The starting design is a 63-residue minibinder whose first two strands pair with strands of its target, while its helix lies against a target helix and loop. The target is an endonuclease/exonuclease/phosphatase family protein from Alphaproteobacteria, possibly a single domain of it. All structures and outcomes here come from computational prediction, and none has been confirmed by experiment.

Target: MAQVTEAAPDVLLLTHVDFDAGGAALSALAALLAEGGAAYPHRLALLPNTGMATGRDLDGDGRLGGARDAQGYGRFAGQGGMALLSRWPLTVARDLSELLWRDLPQSRIAADDPGHDLQRLSSTGHWVVTLDAPEGPLTLLAFAATPPVFDGPEDRNGRRNADELRLWSLWMEGGFDGGGGAFRADGQCQS

Starting design: MIRILVLTDDEDPIGKVPLVKNPKGKKPFTIYLADGSEPKTFDNIDEAIEFLDELSKKALEKR

Here is the predicted structure of the unmutated complex.
Amino acid sequence: MAQVTEAAPDVLLLTHVDFDAGGAALSALAALLAEGGAAYPHRLALLPNTGMATGRDLDGDGRLGGARDAQGYGRFAGQGGMALLSRWPLTVARDLSELLWRDLPQSRIAADDPGHDLQRLSSTGHWVVTLDAPEGPLTLLAFAATPPVFDGPEDRNGRRNADELRLWSLWMEGGFDGGGGAFRADGQCQS
Amino acid sequence: MIRILVLTDDEDPIGKVPLVKNPKGKKPFTIYLADGSEPKTFDNIDEAIEFLDELSKKALEKR
């Protein structure tokens, strides 16, 4: 609270915050910040992949429904997501969070990965957000990738982290359209 | 001048940073770090991604 009001940022990105479909927690935070003199009338939180059940034993422990068996690490749907608070209008230009890992060009998912047919690439989410800033539009690329902590000879976490980072390269260079028609970054398809 | 603050209670912030493109900037790609250090700017997306990859490698070496 005091850190936000003293810094007076134009945009606040929250990570590792639980998703609330009604947005009550985010609205309450915004109200508290406004009482402290930091007004953020524009807010965004989308359903994260964290805690989203797959019904698959992804870590090989013989159980289903563990935190490591979710699309992104989490014990319940929405645990540890992302949220934005902004002084400026926000528009979601693209939500890439549903992209399957196998569908990323040159995907590093192992061919024998237990979730090969259903694993989403994003551990939390990949949001392309347009900020309508006073000096012109800005593109904010919000994400929270899996930590690349070594997890065995196949190094699944490292492969996933690398591909989560590479998604932004592909998106911004225009070689990847997120699973629908082709376009390039900076509006290649607009003329 | 845009100011973005990242707030998290995650003790492992690797790969958890916003990347911003400002097409009017001399170096249009900016990474805002969760530890509150000065933002880093880059000429292109590939340099920004390489920086994030190197940051992850350094964080792993400290574990």

The binder's first strand runs along the target's Val11 to Thr15, and its second along Thr139 to Leu141. Its helix meets the target's Leu165, Trp168, Met172 and Pro148. Each step alters the current lead, the best design so far, and is compared with it.

What does isoleucine in place of Pro18 do in the binder's second strand? Predicted binding is greatly improved, and this becomes the current lead. Proline touches the target's Leu13 and Leu140, whereas isoleucine keeps only Leu140, but neighbouring binder residue Val17 gains backbone hydrogen bonding with the target's Phe143. Proline lacks an amide hydrogen and restricts the backbone, so a strand-favoring residue probably lets the pairing extend.

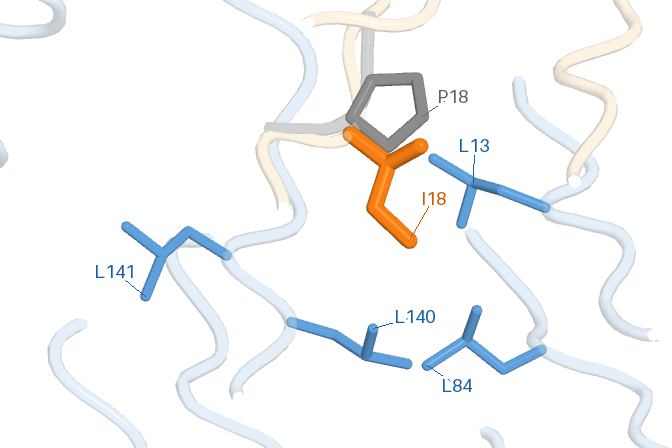
Isoleucine in place of Pro18, with the old side chain gray, the new one orange, and target residues Leu13, Leu84, Leu140 and Leu141 blue. These views use one predicted model apiece and draw its polar contacts as dashes; the text goes by what most predictions agree on, which may be fewer bonds.

How does the design fare with glutamine in place of Arg3 in the first strand, plus serine for Leu52 and phenylalanine for Leu60 in the helix? It is far inferior by the score. Gln3 loses arginine's hydrogen bond to the target's Ala7 backbone. Ser52 leaves the target's Phe143 and hardly reaches Leu165, while Phe60 trades the target's Phe150 for Pro147. Lost hydrophobic packing at 52 is a plausible cause, though no substitution is isolated.

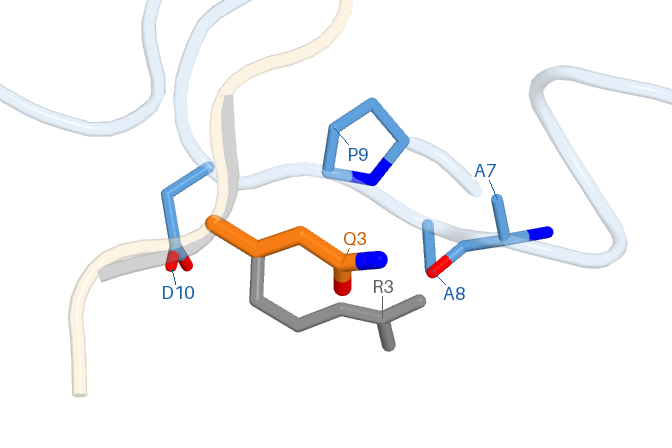
Glutamine in place of Arg3, with target residues Ala7 to Asp10.

What follows from arginine in place of Leu5 in the first strand? Predicted binding is essentially unchanged, and the lead keeps leucine. Arginine gives up the target's Leu12 but retains Pro9 and the backbone bonds to Val11 and Leu13, suggesting that the pairing tolerates a charged side chain here.

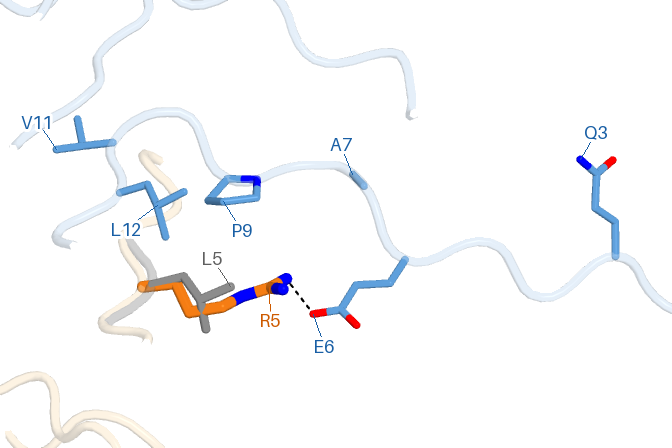
Arginine in place of Leu5, with target residues including Pro9, Val11 and Leu12.

What about isoleucine in place of Leu5, with valine for Lys16 in the second strand and leucine for Ile49 in the helix? The modelled interface deteriorates sharply. All three keep their target partners, and Leu49 adds Ser169. Elsewhere, binder Ile45 loses the target's Trp168, but the contacts do not explain so large a drop.

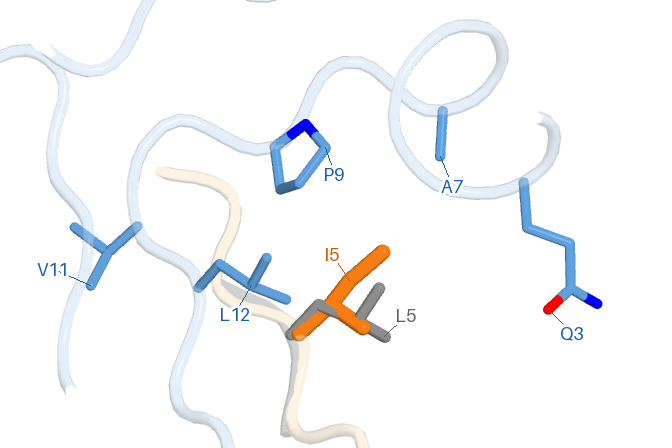
Isoleucine in place of Leu5, with target residues including Pro9, Val11 and Leu12.

How does the binder respond to tyrosine in place of Arg3, with histidines for Asp10 in a loop and Leu60 in the helix? The combination is predicted to diminish binding greatly. Tyr3 lies against the target's Ala7 to Pro9 without arginine's bond to Ala7, and His10 still touches the target's His16. His60 exchanges packing against the target's Pro148, Val149 and Phe150 for a hydrogen bond to the Pro148 backbone. That greasy patch may prefer leucine, although the effects cannot be separated.

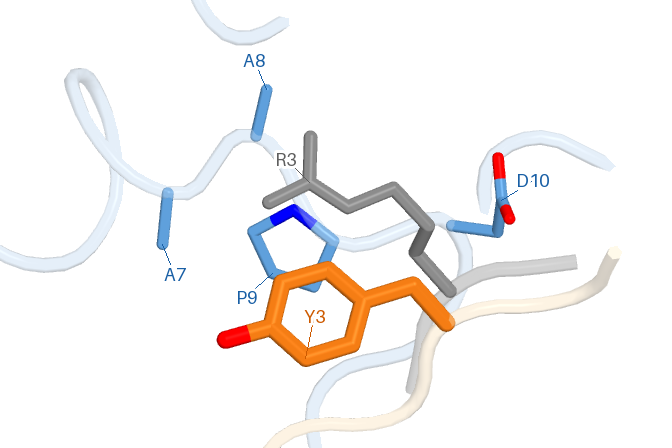
Tyrosine in place of Arg3, with target residues Ala7 to Asp10.

What happens with methionines in place of Leu7 and Lys16 in the strands, and proline for Leu52? Predicted binding is much reduced. Met7 trades the target's Leu14 for Val4, and Met16 shifts from Thr15 to Phe143 and Leu165, while binder Val17 loses its pairing with Phe143. Pro52 also loses Phe143. Proline tends to disrupt helices, making it a suspect among the three.

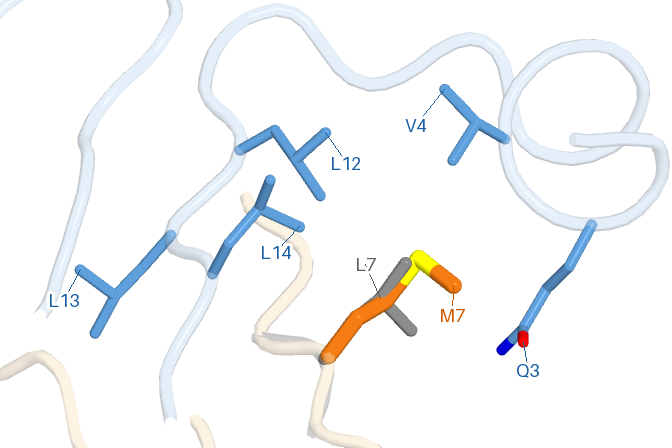
Methionine in place of Leu7, with target residues including Val4, Leu12 and Leu14.

What is the effect of isoleucine in place of Ala59, late in the helix? The design is inferior by the score. Isoleucine presses against the target's Pro148, which alanine only grazes, but binder Ile14 loses that same proline and binder Leu60 loses Phe150. The extra bulk may crowd out its neighbours.

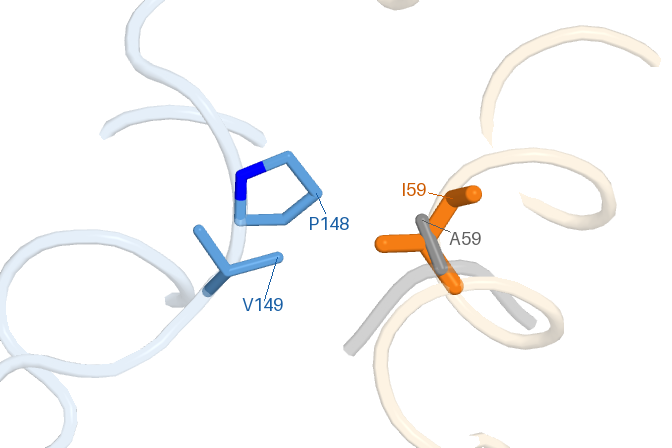
Isoleucine in place of Ala59, with target residues Pro148 and Val149.

How does valine in place of Ile4 perform in the first strand? It scores about level with the current lead, which stays as it is. Both side chains rest on the target's Val11, and both are branched residues suited to strands, so the extra carbon appears dispensable.

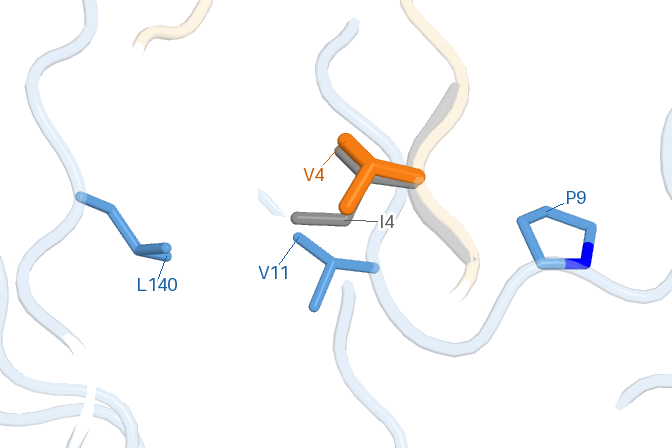
Valine in place of Ile4, with target residues Pro9, Val11 and Leu140.

What comes of alanine in place of Leu19 in the second strand? The modelled interface deteriorates severely. Leucine both packs against the target's Leu141 and pairs with its backbone. Alanine does neither, touching Leu138 in a shifted pose. A substantial hydrophobic side chain here probably holds the strand in register.

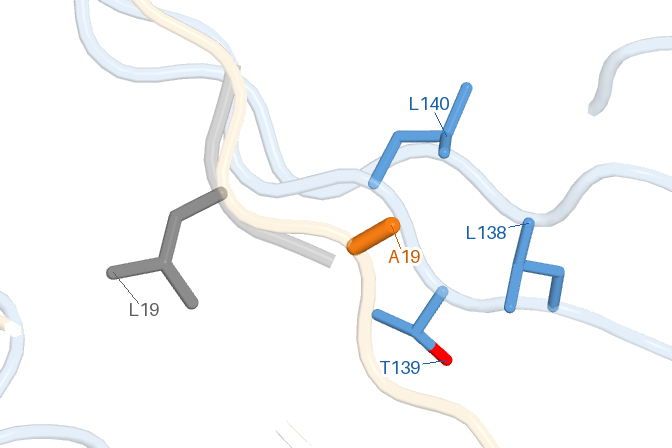
Alanine in place of Leu19, with the old binder laid onto the new pose beside target residues Leu138 to Leu140.

And alanine in place of Val17, on the same strand? Predicted binding is about the same, and valine stays. Alanine preserves both the packing and the backbone bonding with the target's Phe143, so this position seems to contribute mainly through its main chain.

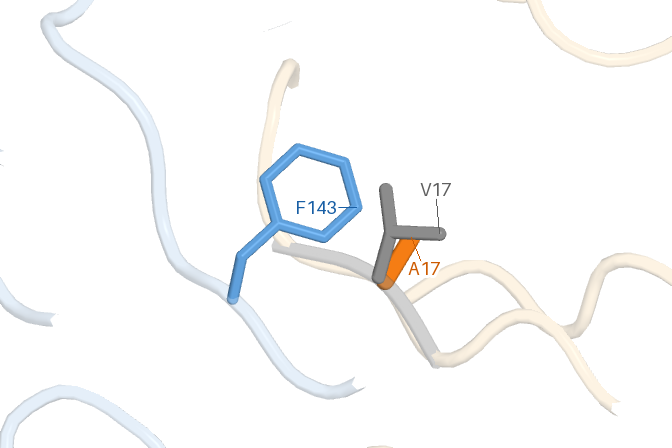
Alanine in place of Val17, with target residue Phe143.

What results from tryptophan in place of Leu7, phenylalanine for Val20 in the second strand, and valine for the terminal Arg63? Together they are predicted to diminish binding. Trp7 keeps the target's Leu14 but swaps Leu12 for Met1, and Phe20 meets Leu138 and Leu140 just as valine does. Val63 loses arginine's faint contact with the target's Pro148 to Phe150. The larger rings may fit less well, but no single cause is established.

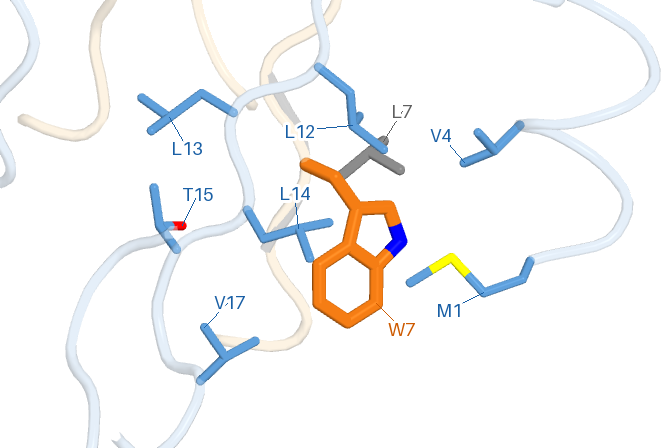
Tryptophan in place of Leu7, with target residues including Met1, Leu12 and Leu14.

What does leucine in place of Ile14 do in the loop before the second strand? The modelled interface holds roughly steady, and the lead retains isoleucine. Either isomer covers the target's Pro148, suggesting that the branching matters little.

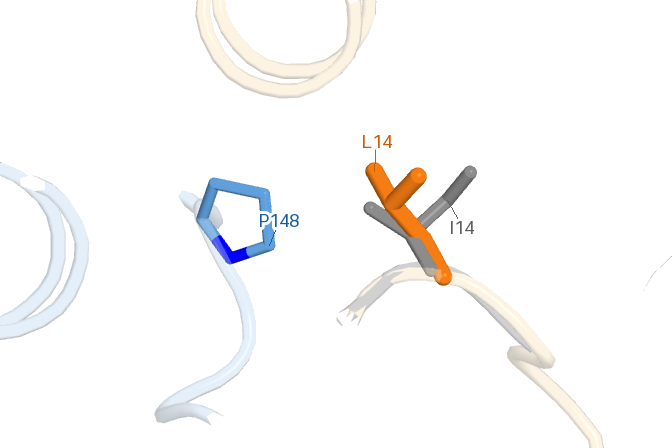
Leucine in place of Ile14, with target residue Pro148.

How do the strands take phenylalanine in place of Val6, valine for Ile18 and arginine for Leu19? The result is far inferior by the score. Phe6 adds the target's Thr15 to its Leu13 contact. In a rearranged pose, Val18 leaves the target's Leu140 to pair with Leu13, and Arg19 abandons Leu141 for Pro9. This echoes the alanine result at 19, though the other substitutions may contribute.

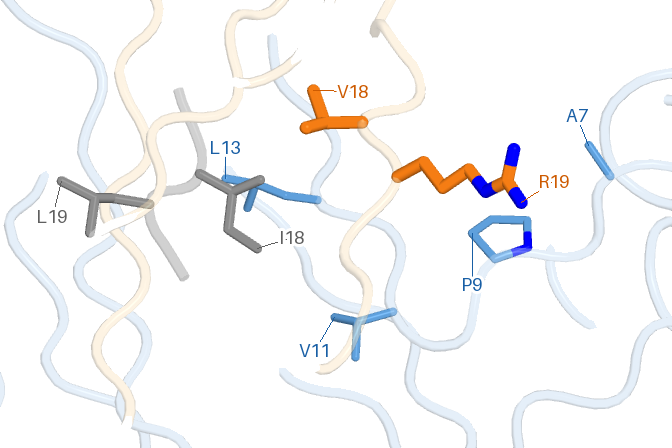
Arginine in place of Leu19 and valine in place of Ile18, with the old binder laid onto the new pose beside target residues Ala7, Pro9, Val11 and Leu13.

What happens with tyrosine in place of Leu5? Predicted binding hardly moves, so leucine remains. The ring exchanges the target's Leu12 for Ala7 while keeping Pro9 and the backbone pairing. As with arginine, the Leu12 contact looks expendable.

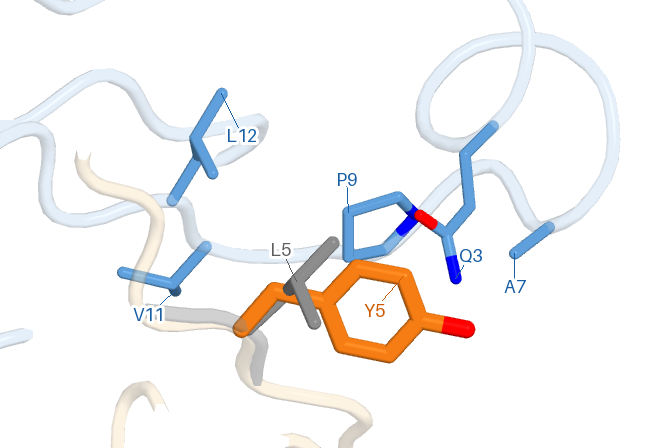
Tyrosine in place of Leu5, with target residues including Ala7, Pro9 and Leu12.

What about glutamine in place of Arg3, with tryptophan for Asp9 and tyrosine for Asp10 in the binder's loop? Predicted binding falls steeply. Both loop positions lose the target's His16, including Asp9's hydrogen bond. Gln3 leaves its pairing with the target's Asp10 and Val11 and ends up faintly touching Thr139, Trp171 and Met172. Since Gln3 keeps that pairing in an earlier step, the bulky loop residues may drive the displacement.

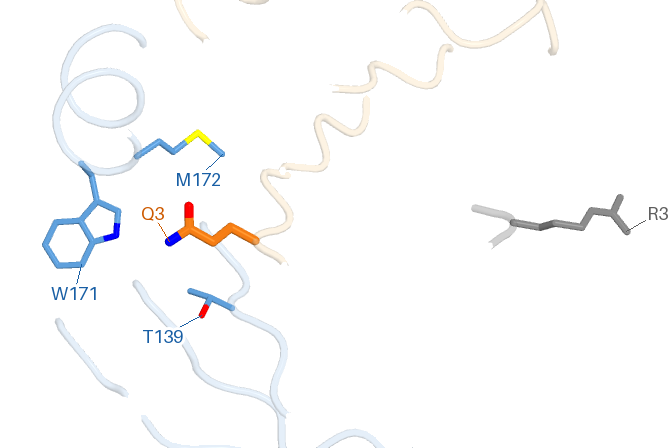
Glutamine in place of Arg3, with the old binder laid onto the new pose beside target residues Thr139, Trp171 and Met172.

How does the design fare with valine in place of Ile4, histidine for Lys16 and isoleucine for Leu19? The modelled interface improves, and this becomes the current lead. His16 keeps lysine's packing against the target's Thr15, adds a hydrogen bond to it and reaches Ala144. Val4 still meets the target's Val11, and Ile19 preserves packing and pairing with Leu141. Valine alone is about neutral, so the gain probably involves His16, Ile19 or both.

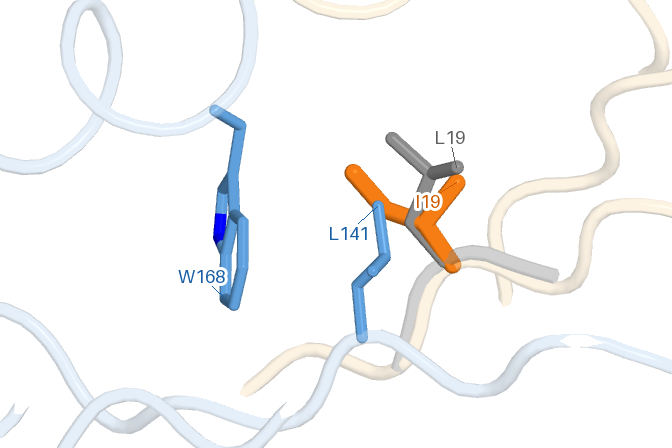
Isoleucine in place of Leu19, with target residues Leu141 and Trp168.

This design, carrying Val4, His16, Ile18 and Ile19, is the best overall. It is far superior to the start by the score, and its interface is predicted with confidence.

Final design: MIRVLVLTDDEDPIGHVIIVKNPKGKKPFTIYLADGSEPKTFDNIDEAIEFLDELSKKALEKR

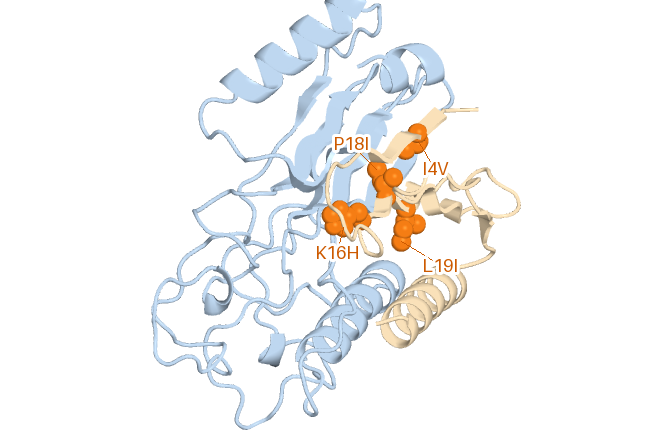
The final complex, with the target pale blue, the binder pale orange and side chains that differ from the start as orange spheres.

The predictions favor a binder that pairs its backbone with two target stretches, Val11 to Thr15 and Thr139 to Phe143. The clearest preferences are in the binder's second strand: isoleucine over proline at 18, and leucine or isoleucine at 19 against the target's Leu141. Binder positions 4, 5, 14 and 17 tolerate the single substitutions tried.

Evidence from combined substitutions is less certain. It favors histidine at binder position 16 beside the target's Thr15, aspartates at 9 and 10 near the target's His16, arginine at 3 and leucine at 7. In the helix, it favors leucine at 52 against the target's Leu165 and at 60 against Pro148 to Phe150. The predictions argue against alanine at 19 and extra bulk at 59 and, more tentatively, against arginine at 19, serine or proline at 52, and large rings at 9 and 10.